# Editing a helical minibinder against a pentapeptide repeat protein

The surface this binder covers is mostly loops, bordered by a helix and short strands, on a pentapeptide repeat-containing protein from Rhodospirillales. The binder, 94 residues long, lays its first and third helices across it. All structures and effects on binding here come from computational prediction, not from laboratory tests.

Target sequence: MADADRSVAGIIEAHEAWLRGGGDTGKRGELLRLNMRDMDLRGAALANANIRECDLTGSDLSGSDLRGCSLVSSVMVGVNFTNALLDFTDMTDTDLRGANFTGASLNGVDMWRANLKGAIIDPITLHTILDCREPDESSAYFALTKYQSPA

Starting binder: NEQEEYLRELLREINRAFNRLLNAEEELEESSSSSSSELEELIEELMGIMDVLIEDFEEFKEETKDEPKSEEMERFIEFAELRIRLFENFKRKR

Folding the sequences together gives this model.
Amino acid sequence: MADADRSVAGIIEAHEAWLRGGGDTGKRGELLRLNMRDMDLRGAALANANIRECDLTGSDLSGSDLRGCSLVSSVMVGVNFTNALLDFTDMTDTDLRGANFTGASLNGVDMWRANLKGAIIDPITLHTILDCREPDESSAYFALTKYQSPA
Amino acid sequence: NEQEEYLRELLREINRAFNRLLNAEEELEESSSSSSSELEELIEELMGIMDVLIEDFEEFKEETKDEPKSEEMERFIEFAELRIRLFENFKRKR
């Protein structure tokens, strides 16, 4: 646990330098199959990091910048994403049970096959993520209104 | 609106291609000599895709330069410009 925490912190520090230096310094964060449970990652700068197949259960990522991250196949049960920037994040095949997205920015997020049971997420935001159809003249709703003949 | 939808999708593609490019480069550093030619071909393809997407983004900026933009659209543009700078530095170092 202490070695895993130190390793993760070092990777994140290098990633933050990579972002600040425009790629001239540091190194893009590559976190694969790591134990990241119950970590304090509040406000972490993780844009475009690769965080795959990691266990982040119970971690606090409130206020973090995760824009453009890959989180594919990660376990994120009970993660605090309050006010996080998650635009264009790939959350395919993730376990998000009980995750809290209150105030999070989720434009362009991919949640295909994510487990969202018990997650706290704004329904309008979820509607956009799921690419739900808006009613129009060709919609099933419009067809039903034509079915009901006037008296 | 349609401009916001187009920009959002364009950014999704830029981000996806850039992440794939970075992943392929990391894999190349770890690969044997026989598999490295396949990875070099993928990297060149992805760099080409990035060049096209960046051209589309620059065209969008030019076509909309005189239009008012929402705070959200301005954040999207700023996000894209960071990726472009990271990509240009990636190209320079190769």

Each design makes one edit to the incumbent, the best binder so far.

## F76H

On helix 3, the binder's F76 rests against the target's F88 and N107. What happens to binding with F76H?

Predicted binding gets weaker. Histidine keeps both partners and reaches the target's D87, but its smaller, more polar ring probably suits F88 less well. The starting binder stays.

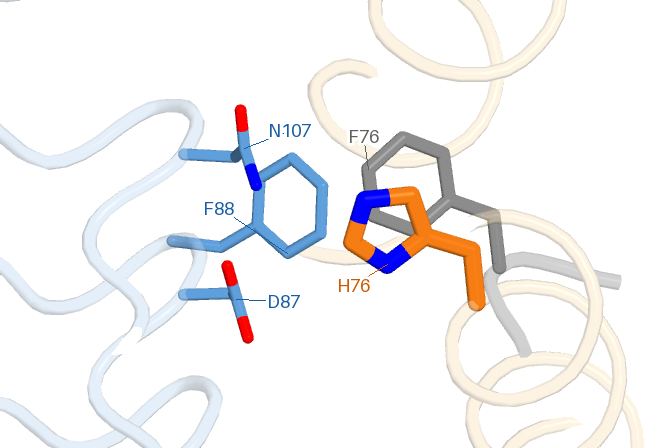
F76H beside the target's D87, F88 and N107, with the old side chain gray, the new one orange and target residues blue. Dashes in these pictures mark polar contacts in a single prediction; some don't hold up in repeat predictions, and the text doesn't count them.

## N89H

The binder's N89, late in helix 3, hydrogen-bonds to the target's D24 and the backbone of G22 and G23. Which binds more strongly, N89H or the incumbent?

The incumbent, by a wide predicted margin. Histidine holds only G22, suggesting that its ring cannot match the amide's fit to this loop.

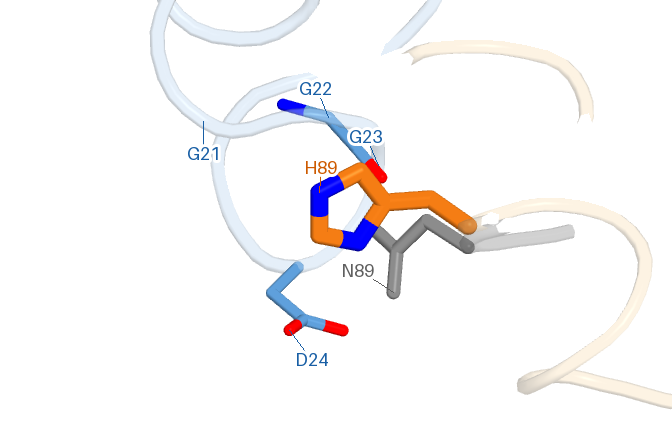
N89H with the target's G21 through D24.

## F76N

F76N puts a small amide where the binder's ring meets the target's F88 and N107. Does this favour binding?

It disfavours binding in the model. Asparagine only grazes both residues, and the binder's R8 loses F88. Reduced nonpolar contact is the likely cost.

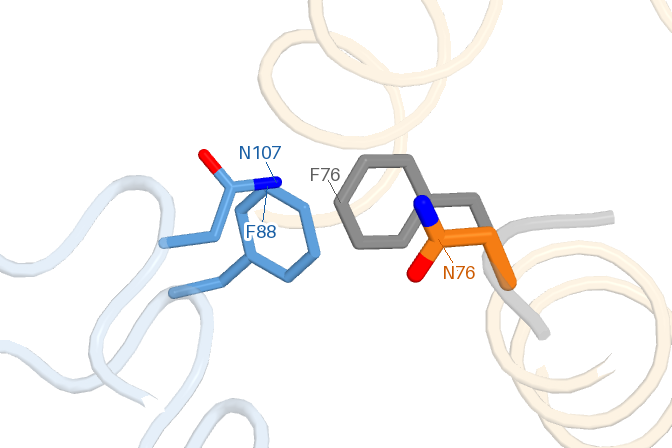
F76N with the target's F88 and N107.

## K93P

Near the binder's C-terminus, K93 hydrogen-bonds to the backbone of the target's G23 and D24. What does K93P do?

Predicted binding becomes much weaker. Proline makes no lasting contact, and the binder's N15 loses its bond to the target's N48. Proline cannot donate hydrogen bonds and may also distort the end of helix 3.

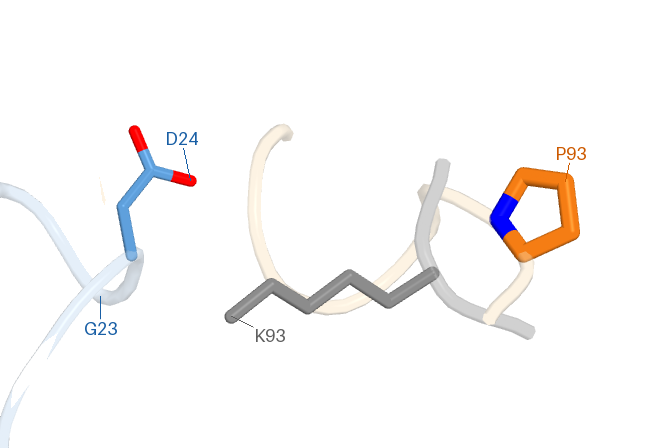
K93P with the target's G23 and D24.

## E26F

On helix 1, the binder's E26 lies against the target's E30, a strand residue that is also negative. How does E26F rank against the incumbent?

It is predicted to bind more strongly. Phenylalanine keeps the contact with E30 without the charge, so relief of repulsion is a plausible reason. E26F is carried forward in the new incumbent.

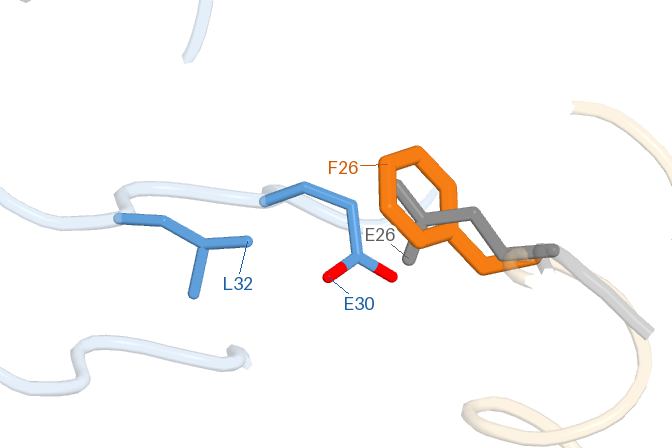
E26F with the target's E30 and L32.

## R12Y

In this incumbent, the binder's R12 on helix 1 hydrogen-bonds to the backbone of the target's G108. Does R12Y help or hinder binding?

Neither, according to the prediction. Tyrosine leans on the target's F88 and bonds to D110, apparently an even trade. R12 is kept.

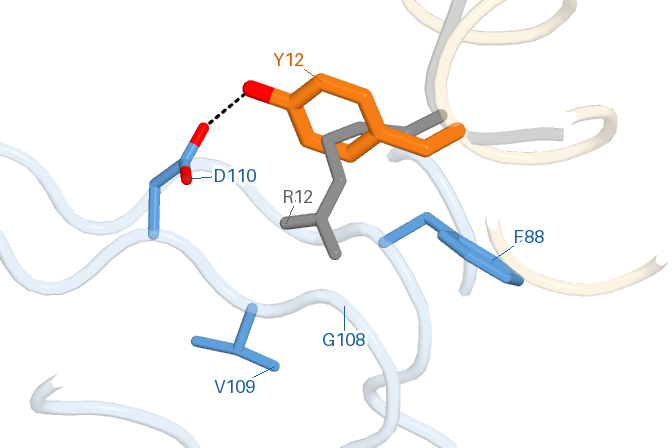
R12Y with the target's F88, G108, V109 and D110.

## R8K

The binder's R8, early in helix 1, lies against the target's F88. What follows from R8K?

Predicted binding is roughly unchanged. Lysine only brushes the target's F88 and N107, so arginine's contact probably contributes little. The incumbent stands.

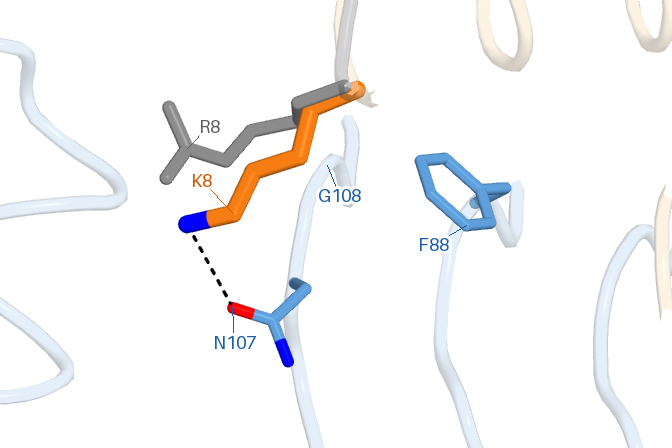
R8K with the target's F88, N107 and G108.

## N89L

The binder's N89 now nestles against the target's G22 through D24, bonding to D24 and the G22 backbone. Which is stronger, N89L or the incumbent?

The incumbent is computed to be far stronger. Leucine touches only G22, and helix 1 loses contacts with the target's W18, R28 and F88. Although similar in size to asparagine, leucine lacks the hydrogen-bonding groups this loop seems to need.

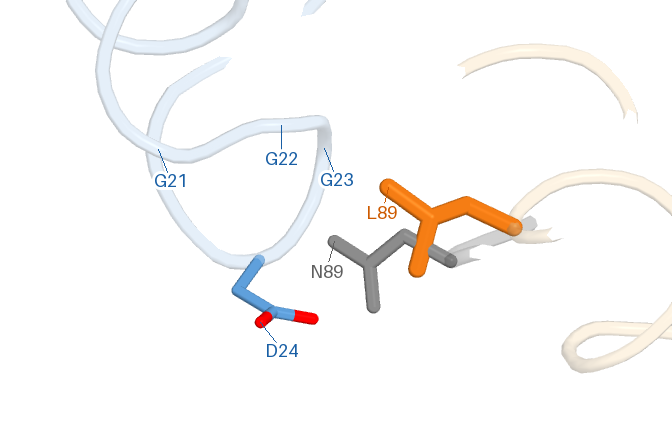
N89L with the target's G21 through D24.

## F76I

F76I swaps the binder's ring, which meets the target's F88 and N107, for a branched aliphatic side chain. Is that favourable for binding?

The model finds it strongly unfavourable. Isoleucine keeps F88 but loses N107, and the binder's F79 and R83 lose contacts with the target's G68 and R67. Taken with histidine and asparagine, this suggests the position needs a side chain that is both flat and nonpolar.

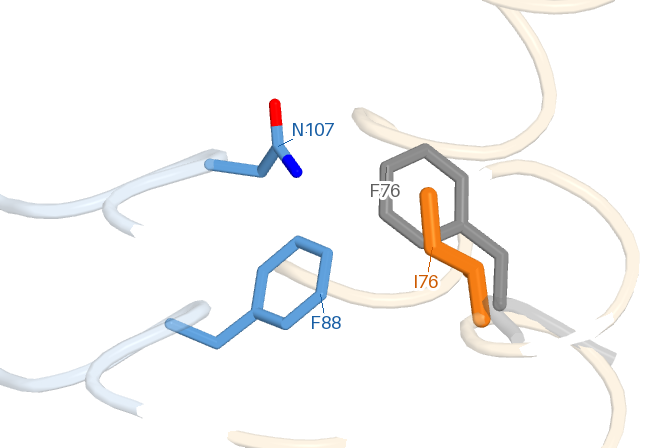
F76I with the target's F88 and N107.

## F18T

On helix 1, the binder's F18 sits against W18 of the target's helix. What happens with F18T?

Predicted binding drops sharply. Threonine has no stable target contact, and the binder's N15 loses its bonds to the target's N48 and G68. The aromatic pairing may help seat helix 1.

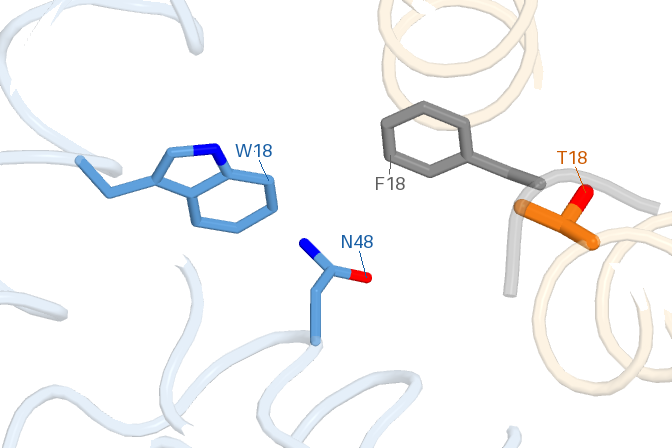
F18T with the target's W18 and N48.

## N89K

N89K offers the target's D24 a positive charge in place of the binder's amide, which bonds to D24 and the G22 backbone. How does it compare with the incumbent?

The incumbent is expected to bind far more strongly. Lysine only skims G22 and D24, forming no salt bridge, and the binder's N15 loses bonds too. As with histidine and leucine, the loss of a compact, well-placed amide is the likely cause.

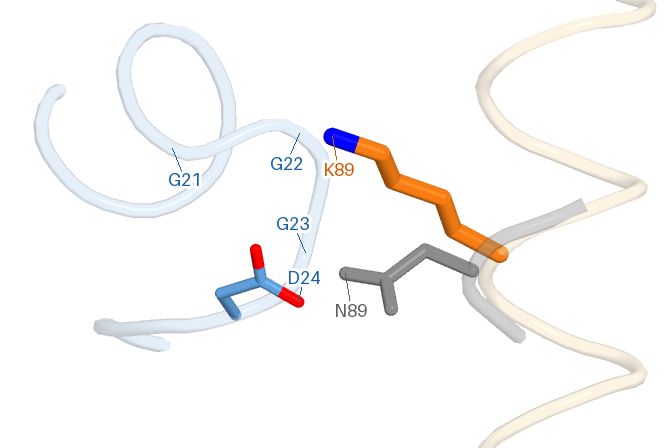
N89K with the target's G21 through D24.

## N23G

The binder's N23, on helix 1, hydrogen-bonds to the target's R28. Does N23G favour binding?

It heavily disfavours predicted binding. Glycine hardly reaches R28, and the binder's R83 loses its bond to the target's R67 backbone. R28 probably needs a polar partner here, and glycine may also loosen the helix.

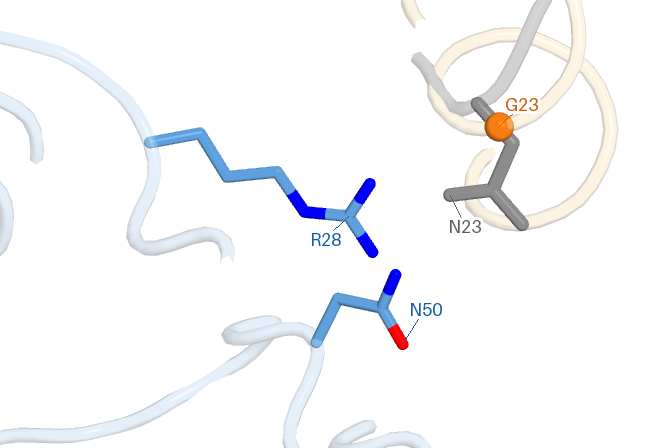
N23G with the target's R28 and N50.

## N15L

From helix 1, the binder's N15 hydrogen-bonds to the target's N48 and the backbone of G68 and F88. What does N15L do to binding?

It becomes much weaker in the prediction. Leucine retains only nonpolar contact with F88, while the binder's F79 and R83 also lose contacts. The amide seems to tie several target loops to the binder and support helix 3's fit.

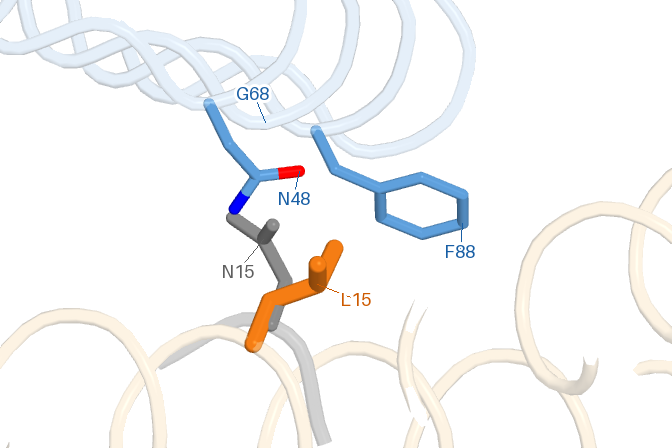
N15L with the target's N48, G68 and F88.

## N23D

N23D gives a negative charge to the binder position that hydrogen-bonds to the target's R28. Which binds more strongly, this design or the incumbent?

This design, the model predicts. Aspartate forms a salt bridge with R28, which apparently outweighs the like charge of the target's nearby E30. N23D joins E26F in the new incumbent.

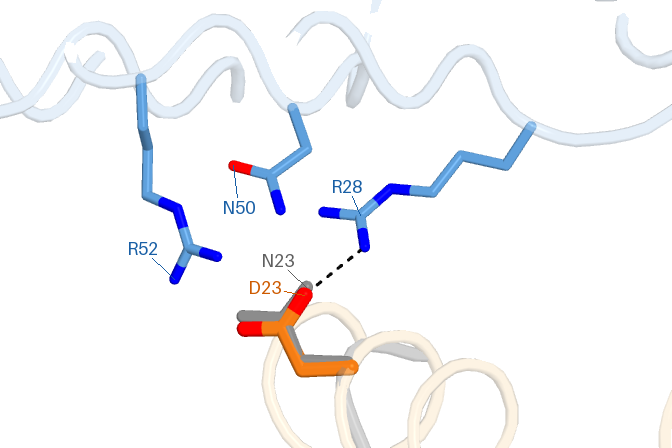
N23D with the target's R28, N50 and R52.

## R83N

On helix 3, the binder's R83 hydrogen-bonds to the target's N48 and the R67 backbone. Is R83N good or bad for binding?

Neither; predicted binding is about the same. Asparagine keeps the N48 bond but loses R67, and the binder's N15 loses its backbone bonds to the target's G68 and F88. The contacts do not explain why this costs so little. R83 stays.

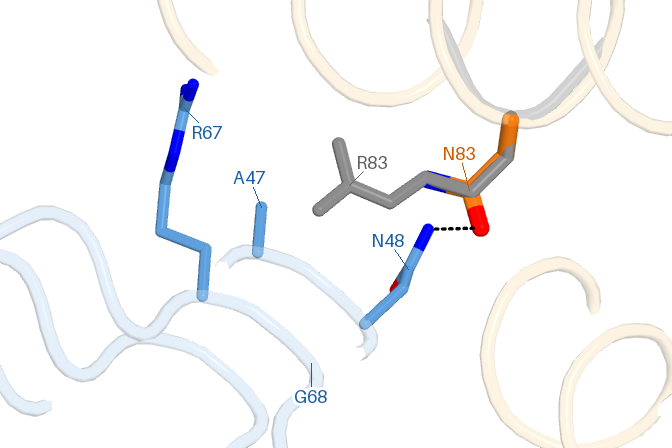
R83N with the target's A47, N48, R67 and G68.

## F76H alongside E26F and N23D

The binder's F76 still meets the target's F88 and N107. What happens with F76H in this background?

Predicted binding is again weaker. Histidine touches the target's D87 and F88 but loses N107, and the binder's R12 lets go of the target's G108. The ring's polarity remains a likely drawback.

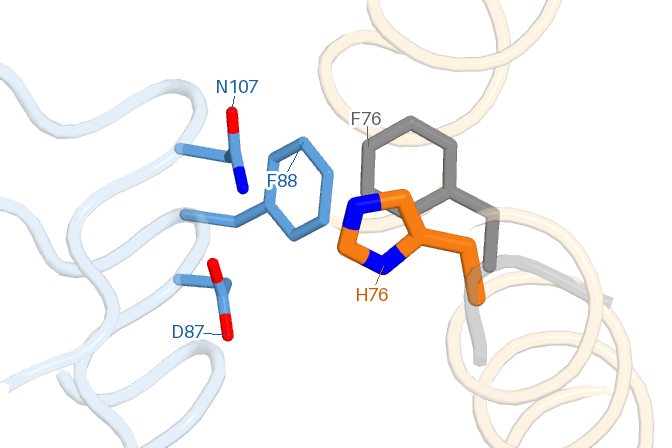
F76H with the target's D87, F88 and N107.

## R12K

The binder's R12 now touches the target's F88 as well as bonding to the G108 backbone. How does R12K rank against the incumbent?

They look equivalent in the model. Lysine touches both residues without the hydrogen bond, which, as with tyrosine, seems dispensable. R12 remains.

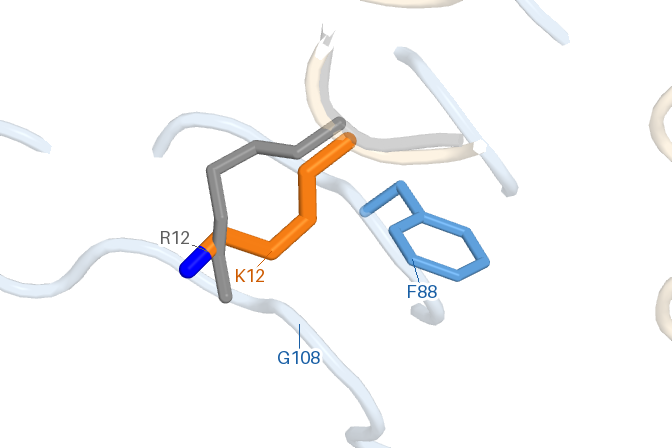
R12K with the target's F88 and G108.

## F79W

On helix 3, the binder's F79 fits against the target's R67, G68 and F88. Does F79W favour binding?

It strongly disfavours computed binding. Tryptophan loses G68, and the binder's R83 and K93 lose bonds to the backbone of the target's R67 and D24. The larger ring may push helix 3 out of place.

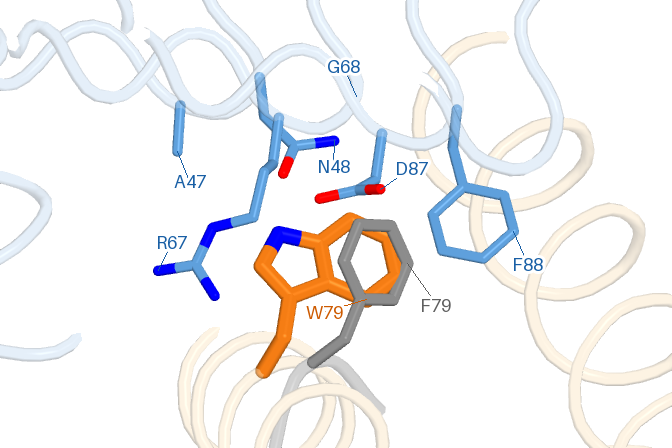
F79W with the target's A47, N48, R67, G68, D87 and F88.

## The resulting binder

The best design carries E26F and N23D and is predicted to bind far better than the start, with a confidently modelled interface.

Final binder: NEQEEYLRELLREINRAFNRLLDAEFELEESSSSSSSELEELIEELMGIMDVLIEDFEEFKEETKDEPKSEEMERFIEFAELRIRLFENFKRKR

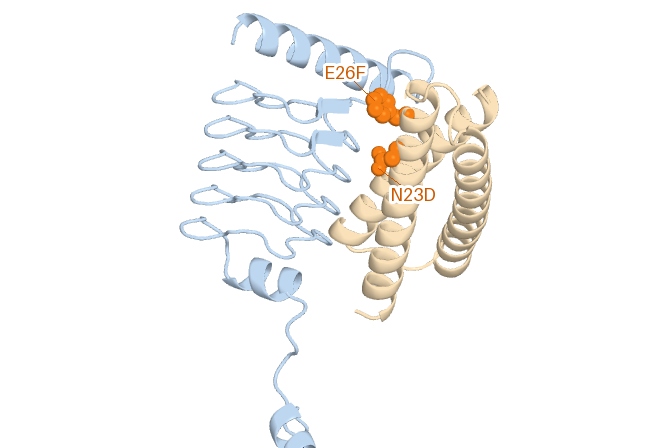
The final complex, with the target pale blue, the binder pale orange and the side chains that differ from the start as orange spheres.

## What this target wants

Near the target's R28 and E30, the predictions favour matching the charges: aspartate at binder position 23 to pair with R28, and an uncharged residue at 26, where only phenylalanine was tried. Glycine at 23 and glutamate at 26 are best avoided.

Against the target's loops, they favour precise hydrogen bonding. Binder position 15 needs asparagine for N48 and the nearby backbone, while asparagine at 89 and lysine at 93 hold the loop from G22 to D24. Leucine at 15 or 89, histidine or lysine at 89, and proline at 93 are all predicted to cost heavily.

For nonpolar contact, they favour phenylalanine at binder position 18, facing the target's W18, and at 76 and 79, around its F88. Avoid shrinking 18, making 76 polar or branched, or enlarging 79. Binder positions 8, 12 and 83 tolerate the replacements tried, with no predicted gain.